# A nanobody against an Algoriphagus plasmid stabilization protein

The starting design is a nanobody that lies against the helices and a strand of its target, a plasmid stabilization protein (possibly one domain) from an unclassified Algoriphagus. All structures and binding outcomes here are computed, not measured.

Target: MKVIWSKKAISDYHSIIDYLIMNWSESSAEKFIDQVLVKIHLIKTHPEAFEKTNFKKVSKMVITKQITLFFRVSKSRVYLFRFWNNYQNPEKLSL

Starting design: EVQLVESGGGLVQAGGSLRLSCVASGIDISNAMLAWYRQPPGNERDWVATIIDDSTYYADSVKGRFTVSRDNAKNTLYLQMNSLEPEDTATYYCWDPRRFIWGQGTLVTVSS

In silico complex, binder last:
Amino acid sequence: MKVIWSKKAISDYHSIIDYLIMNWSESSAEKFIDQVLVKIHLIKTHPEAFEKTNFKKVSKMVITKQITLFFRVSKSRVYLFRFWNNYQNPEKLSL
Amino acid sequence: EVQLVESGGGLVQAGGSLRLSCVASGIDISNAMLAWYRQPPGNERDWVATIIDDSTYYADSVKGRFTVSRDNAKNTLYLQMNSLEPEDTATYYCWDPRRFIWGQGTLVTVSS
Repeated sequence: MKVIWSKKAISDYHSIIDYLIMNWSESSAEKFIDQVLVKIHLIKTHPEAFEKTNFKKVSKMVITKQITLFFRVSKSRVYLFRFWNNYQNPEKLSL
Repeated sequence: EVQLVESGGGLVQAGGSLRLSCVASGIDISNAMLAWYRQPPGNERDWVATIIDDSTYYADSVKGRFTVSRDNAKNTLYLQMNSLEPEDTATYYCWDPRRFIWGQGTLVTVSS
């Protein structure tokens, strides 16, 4: 199953990594990267097991306490839309 | 063992161009997610560009000036840097986020 990253998802991913390196540690960034890999694997193996959202055909999964991944599975592909900071104003979320 | 080795850095005047190379070993880059980061003097590393399969992604600060590409036959990632500005002065790193492996970096200095 192929994983496709949106432009926003790539930007979010790298922004989170930069934040963790700057404000915490490289170890914290490594943990985040590992969690993303684990969670993407779970999506590939159990594509229908995840909470749906108000956005049509978009599912979500908690990556860390602070970060939620928004995604869709369609035609044997996983589309990653956003890595969202849960403490931000949810009205600013766009998919 | 995965290794990433950057080269192509140097001194260049503002408005100039450089091409950086990242030679990979122990990994086939044709399917890898690879990124360029940079660390300006006295600052933290910043994301520059990412390539995944056929898709490329850029930080806003370099969009339109930098181009990431790969040559699968040479197992090499490139960063073409055009219209360089003094603010682009940094050590540039090739990054494999899946394996958390950095290269040793190559220094780019842009003089005004």

Numbering runs sequentially along each chain. The binder's CDR1 meets target Tyr13, CDR2 meets Trp5, Lys7, Ile10 and His14, and CDR3 lies along the helical stretch from Glu26 to Leu37. Framework Tyr37 and Trp47 also hydrogen-bond to target His14. Below, changed residues are always the binder's, and the residues they touch are the target's.

## F100L

Problem: Phe100 in CDR3 rests against Glu26, Ala29, Glu30 and Ile33. What does F100L do?

Solution: It is predicted to weaken binding greatly, leaving no reliable pose. Leucine is still hydrophobic, but probably cannot cover this helix surface as a flat ring does.

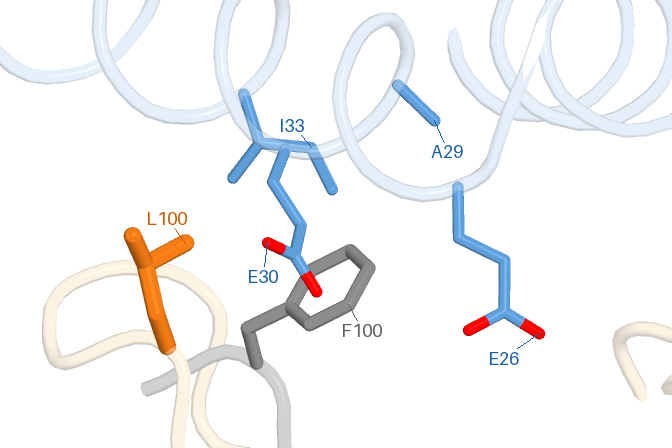
F100L beside target Glu26, Ala29, Glu30 and Ile33, with the old side chain gray, the new one orange and target residues blue. The close-ups each come from a single predicted structure, whose polar contacts are dashed; some don't hold up in repeat predictions, and the text doesn't count them.

## R98K

Problem: Arg98 in CDR3 leans on Leu37. How does R98K fare?

Solution: This candidate is predicted to bind better and becomes the best design so far. Lysine keeps the charge and the Leu37 contact, while binder Tyr37 gains a hydrogen bond to target Asp18. The slimmer side chain may let the binder settle differently.

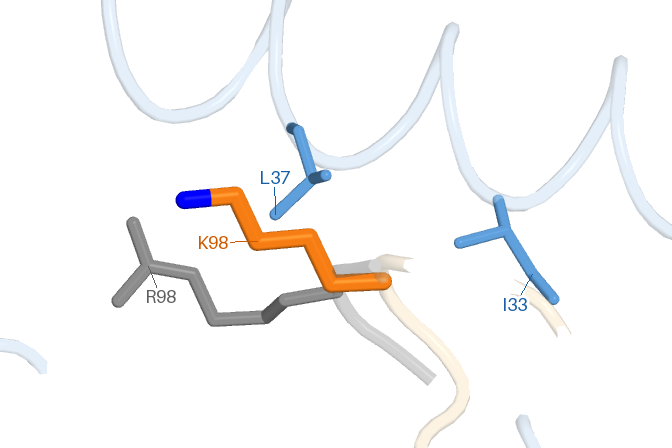
R98K near target Ile33 and Leu37.

## T50A and K98Y

Problem: Thr50 in CDR2 touches Ile10 and hydrogen-bonds to His14, while Lys98 meets Leu37. What follows from T50A with K98Y?

Solution: A large predicted loss follows, with no dependable pose. Alanine cannot make the His14 hydrogen bond, a plausible cause, though neither change is isolated.

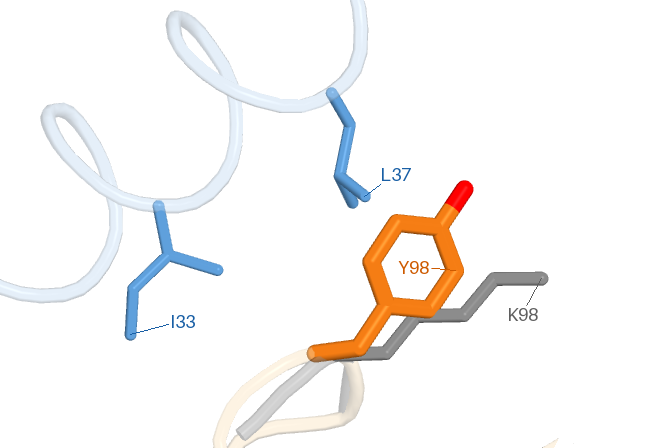
K98Y, laid onto the earlier design's pose, near target Ile33 and Leu37.

## I29L, K98Y and F100S

Problem: Ile29 in CDR1 has no steady partner, Lys98 touches Leu37, and Phe100 now reaches Ile21 besides its earlier partners. What do I29L, K98Y and F100S do?

Solution: The candidate is predicted to bind far worse and cannot be placed confidently. Losing the ring at 100 is a likely contributor.

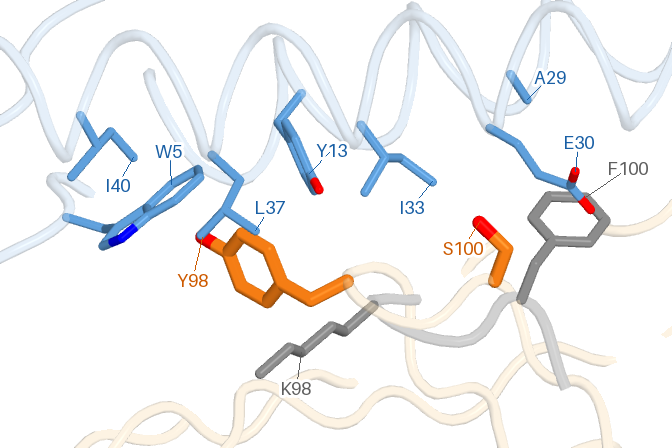
F100S and K98Y with target residues including Ala29, Glu30, Ile33 and Leu37.

## D53N, K98N and F100L

Problem: Asp53 in CDR2 grazes Lys2, Lys98 meets Leu37, and Phe100 covers the surface around Ala29. How do D53N, K98N and F100L fare?

Solution: They are predicted to weaken binding sharply, and the pose is uncertain. F100L was damaging alone, so little can be inferred about the asparagines.

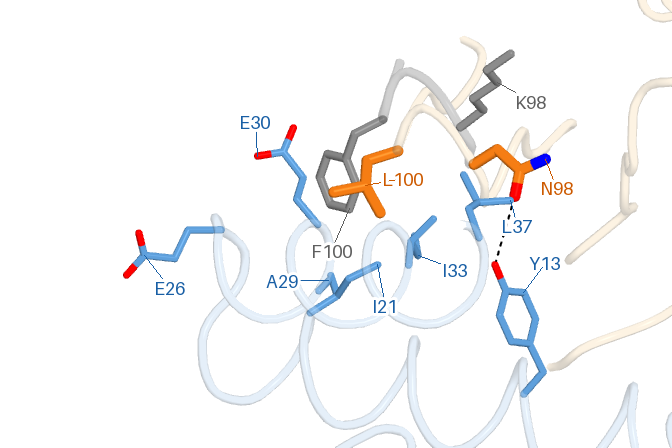
F100L and K98N with target residues including Glu26, Glu30, Ile33 and Leu37.

## M33L, Y57H and P97V

Problem: Met33 in CDR1 contacts Trp5 and Tyr13, and Pro97 in CDR3 brushes Tyr13 and Ile33. Tyr57 in CDR2 lies against Trp5, Lys7 and Ile10 and hydrogen-bonds to the Trp5 backbone. What comes of M33L, Y57H and P97V?

Solution: The predicted loss is large, with no settled pose. Branched leucine may fit the aromatic pair less well than flexible methionine, and removing proline may loosen CDR3.

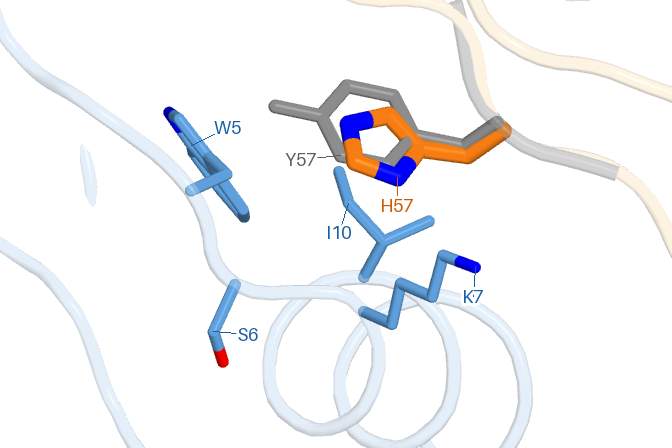
Y57H beside target Trp5, Ser6, Lys7 and Ile10.

## T50Y and Y57G

Problem: Thr50 and Tyr57 share Ile10 and hydrogen-bond to His14 and the Trp5 backbone, respectively. What do T50Y and Y57G do?

Solution: This candidate is predicted to bind much worse, without a credible pose. Tyrosine may crowd His14, and glycine may make CDR2 too flexible.

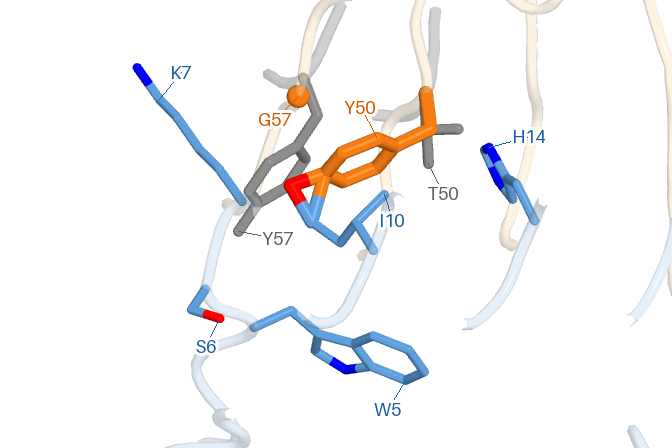
T50Y and Y57G near target Trp5, Lys7, Ile10 and His14.

## S55T and Y57A

Problem: Ser55 in CDR2 has no steady contact, while Tyr57 spans Trp5, Lys7 and Ile10. How do S55T and Y57A fare?

Solution: They bring a large predicted gain, giving a new best design so far. Thr55 meets Lys7 and Ile10, and Ala57 keeps only Ile10. Binder Arg45 forms a salt bridge with target Glu26, and Trp47 makes a backbone hydrogen bond with Asp18, losing Ile10. Binder Tyr37 trades Asp18 for Ile17, and Glu44 leaves target Met22. Removing the bulky ring plausibly lets the binder reseat, though the changes act together.

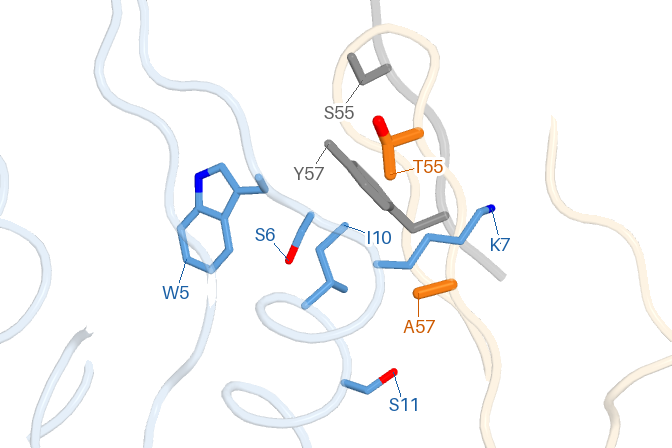
Y57A and S55T near target Trp5, Lys7, Ile10 and Ser11.

## A35L, D53Y and F100N

Problem: Ala35 in CDR1 just reaches His14, Asp53 now forms a salt bridge with Lys2, and Phe100 touches Glu30, Ile33 and Asp34. What follows from A35L, D53Y and F100N?

Solution: They are predicted to weaken binding greatly, and no clear pose emerges. Crowding at His14, the lost charge pair or the missing ring could each contribute.

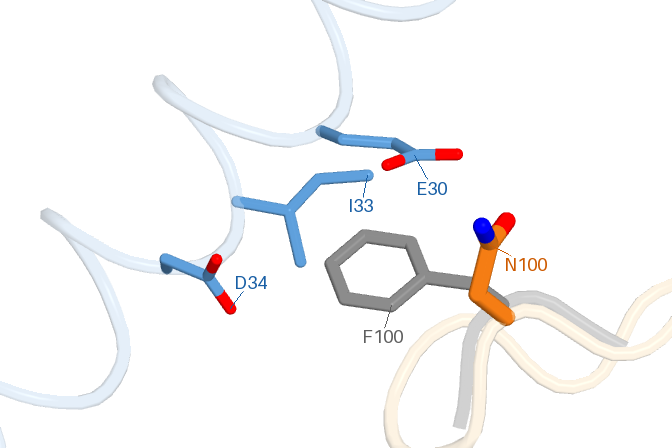
F100N, laid onto the earlier design's pose, near target Glu30, Ile33 and Asp34.

## M33T, T50S and F100N

Problem: Met33 touches Trp5 and Tyr13, Thr50 holds Ile10 and His14, and Phe100 meets Glu30, Ile33 and Asp34. What do M33T, T50S and F100N do?

Solution: The candidate is predicted to bind far worse, with its placement unresolved. All three changes remove nonpolar surface, which probably matters even though serine keeps a hydroxyl.

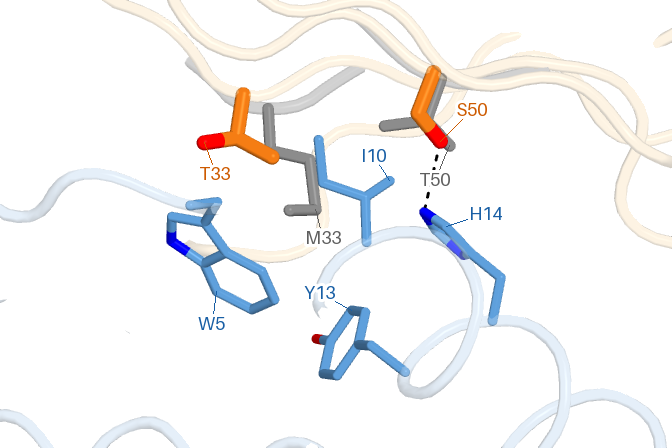
T50S and M33T near target Trp5, Ile10, Tyr13 and His14.

## T50R, D53P and T56D

Problem: Thr50 contacts Ile10 and His14, Asp53 pairs with Lys2, and Thr56 in CDR2 makes a backbone hydrogen bond with Lys7. How do T50R, D53P and T56D fare?

Solution: A heavy predicted loss results, with no trustworthy pose. Arginine may be too long for its site, and proline removes the salt bridge and could distort the loop.

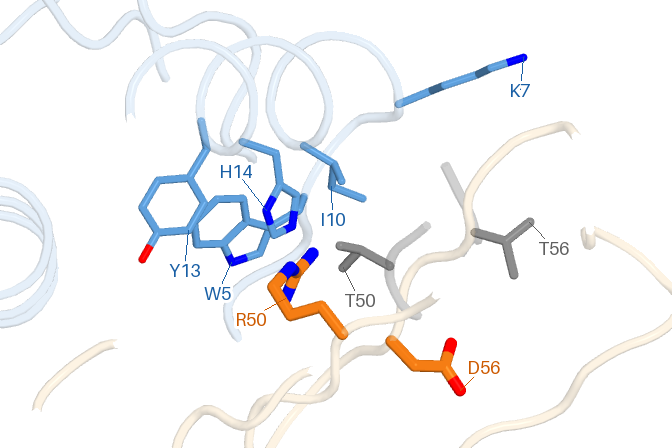
T50R and T56D with target residues including Lys7, Ile10 and His14.

## A32L, I52V and F100W

Problem: Ala32 in CDR1 has no steady partner, Ile52 in CDR2 touches Trp5, and Phe100 meets Glu30, Ile33 and Asp34. What comes of A32L, I52V and F100W?

Solution: The trio is predicted to strengthen binding and becomes the best design so far. Trp100 covers Glu26, Ala29, Glu30 and Ile33, Val52 adds Ile10, and Leu32 has no steady partner either. Binder Tyr37 returns from target Ile17 to Asp18, and the Arg45 salt bridge disappears. The broader ring and a snugger valine may both help.

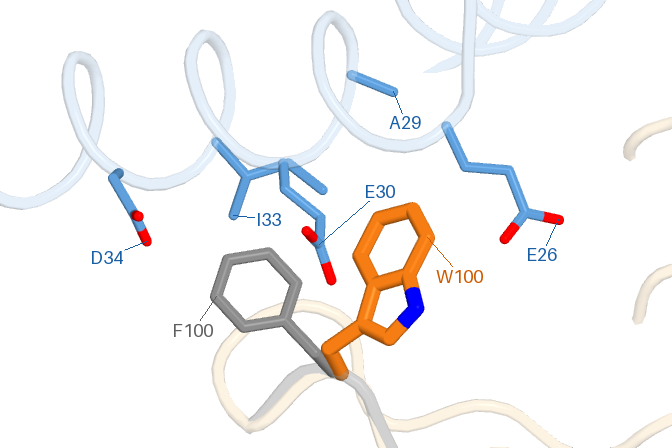
F100W beside target Glu26, Ala29, Glu30, Ile33 and Asp34.

## A35L, V52I and A57F

Problem: Ala35 skims His14, Val52 touches Trp5 and Ile10, and Ala57 meets Ile10. What do A35L, V52I and A57F do?

Solution: This candidate is predicted to bind much worse and lacks a reliable pose. Each change adds bulk, which may overfill the space around Ile10 and His14.

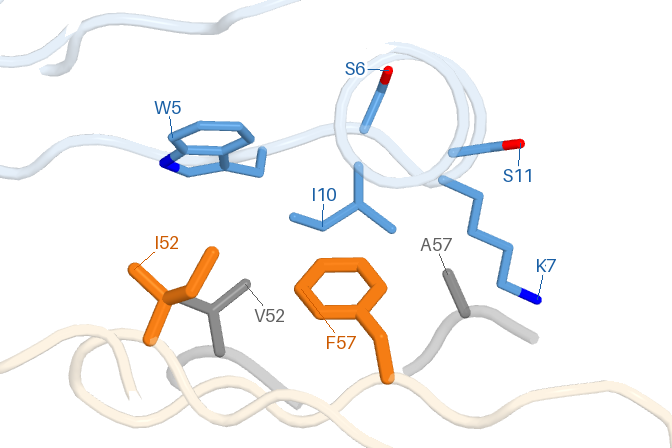
A57F and V52I with target residues including Trp5, Lys7 and Ile10.

## T55S and T56I

Problem: Thr55 rests on Lys7 and Ile10, and Thr56 makes its backbone hydrogen bond with Lys7. How do T55S and T56I fare?

Solution: Predicted binding is about the same, so neither is kept. Ser55 trades its packing for a hydrogen bond to the Trp5 backbone, Ile56 preserves the Lys7 bond, and binder Tyr37 adds packing against target Asp18. This suggests the earlier gain owes more to Ala57 than to Thr55.

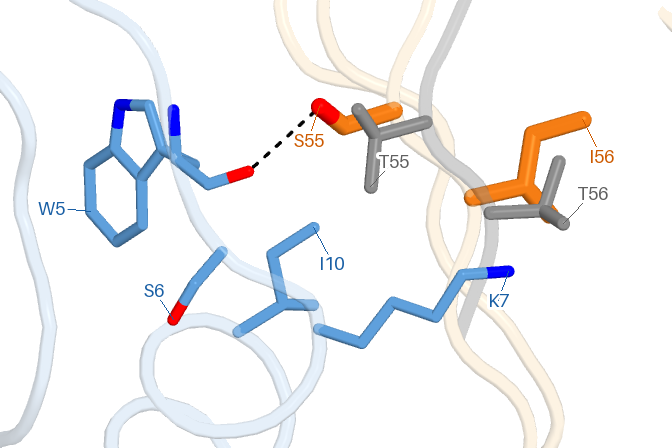
T55S and T56I near target Trp5, Ser6, Lys7 and Ile10.

## T55S, A57Y and K98Y

Problem: Thr55 touches Lys7 and Ile10, Ala57 meets Ile10, and Lys98 leans on Leu37. What follows from T55S, A57Y and K98Y?

Solution: The candidate is predicted to bind worse. Tyr98 keeps Leu37 and Tyr57 regains its old contacts, but Ser55 has no steady partner. The binder loses its backbone hydrogen bonds with Lys7 and Asp18 and the Val52 contact with Ile10, while its Lys63 approaches the like-charged target Lys7. The ring at 57 seems to restore the earlier seating.

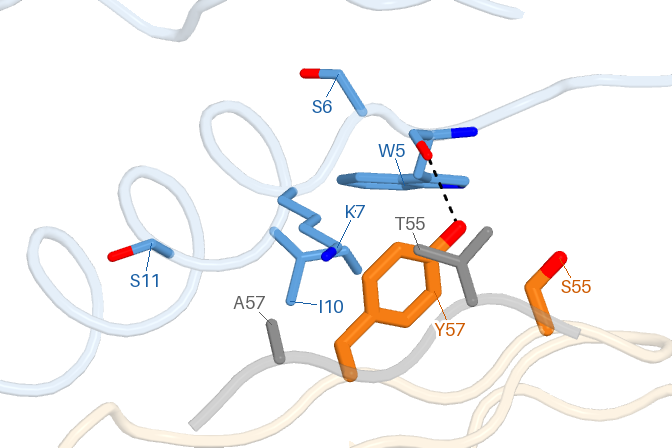
A57Y and T55S with target residues including Trp5, Lys7 and Ile10.

## M33V and T50W

Problem: Met33 lies against Trp5 and Tyr13, and Thr50 touches Ile10 and hydrogen-bonds to His14. What do M33V and T50W do?

Solution: They give a large predicted loss and no convincing pose. Valine may be too short and tryptophan too large.

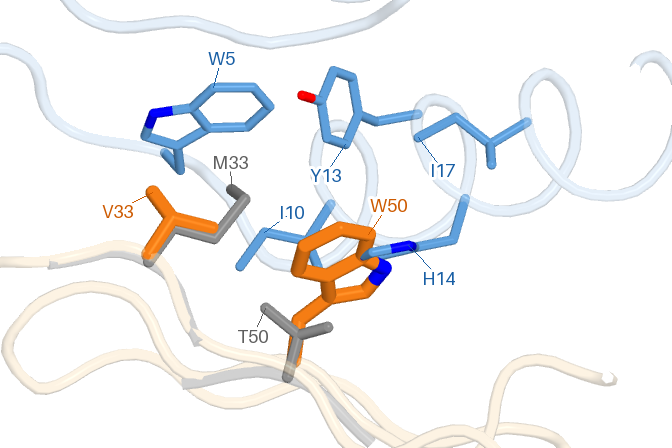
T50W and M33V, laid onto the earlier design's pose, near target Trp5, Ile10, Tyr13, His14 and Ile17.

## What the target wants

The best design overall carries A32L, I52V, S55T, Y57A, R98K and F100W. It has a confidently modelled interface and is predicted to bind far better than the start.

Final design: EVQLVESGGGLVQAGGSLRLSCVASGIDISNLMLAWYRQPPGNERDWVATIVDDTTAYADSVKGRFTVSRDNAKNTLYLQMNSLEPEDTATYYCWDPKRWIWGQGTLVTVSS

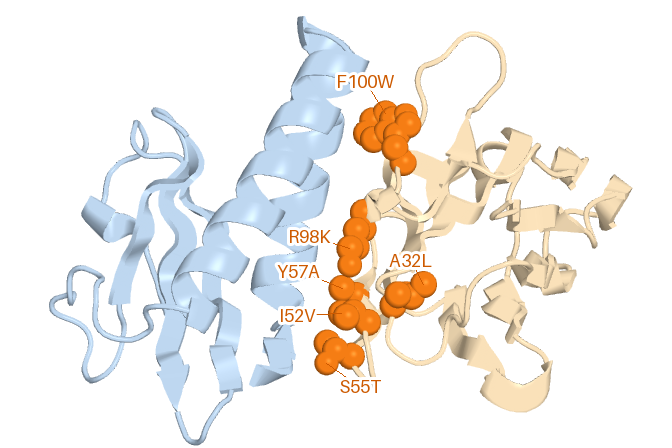
The final complex, with the target pale blue, the binder pale orange and side chains that differ from the start as orange spheres.

The predictions favor a large aromatic at binder position 100, over target Ala29 and Ile33, and lysine at 98 against Leu37. Around target Trp5, Lys7 and Ile10 they favor compact side chains: Val52, Ala57, and threonine or serine at 55. Binder Tyr37, Trp47 and Trp95 also carry the interface, contacting target His14, Asp18, Ile17 and Ile33 between them, but are never varied.

The predictions also favor keeping binder Met33 against Trp5 and Tyr13, and Thr50 against Ile10 and His14, although both are only replaced alongside other changes. They argue against a smaller, nonaromatic residue at 100 and, less directly, against a ring at 57 or added bulk at 35 and 50.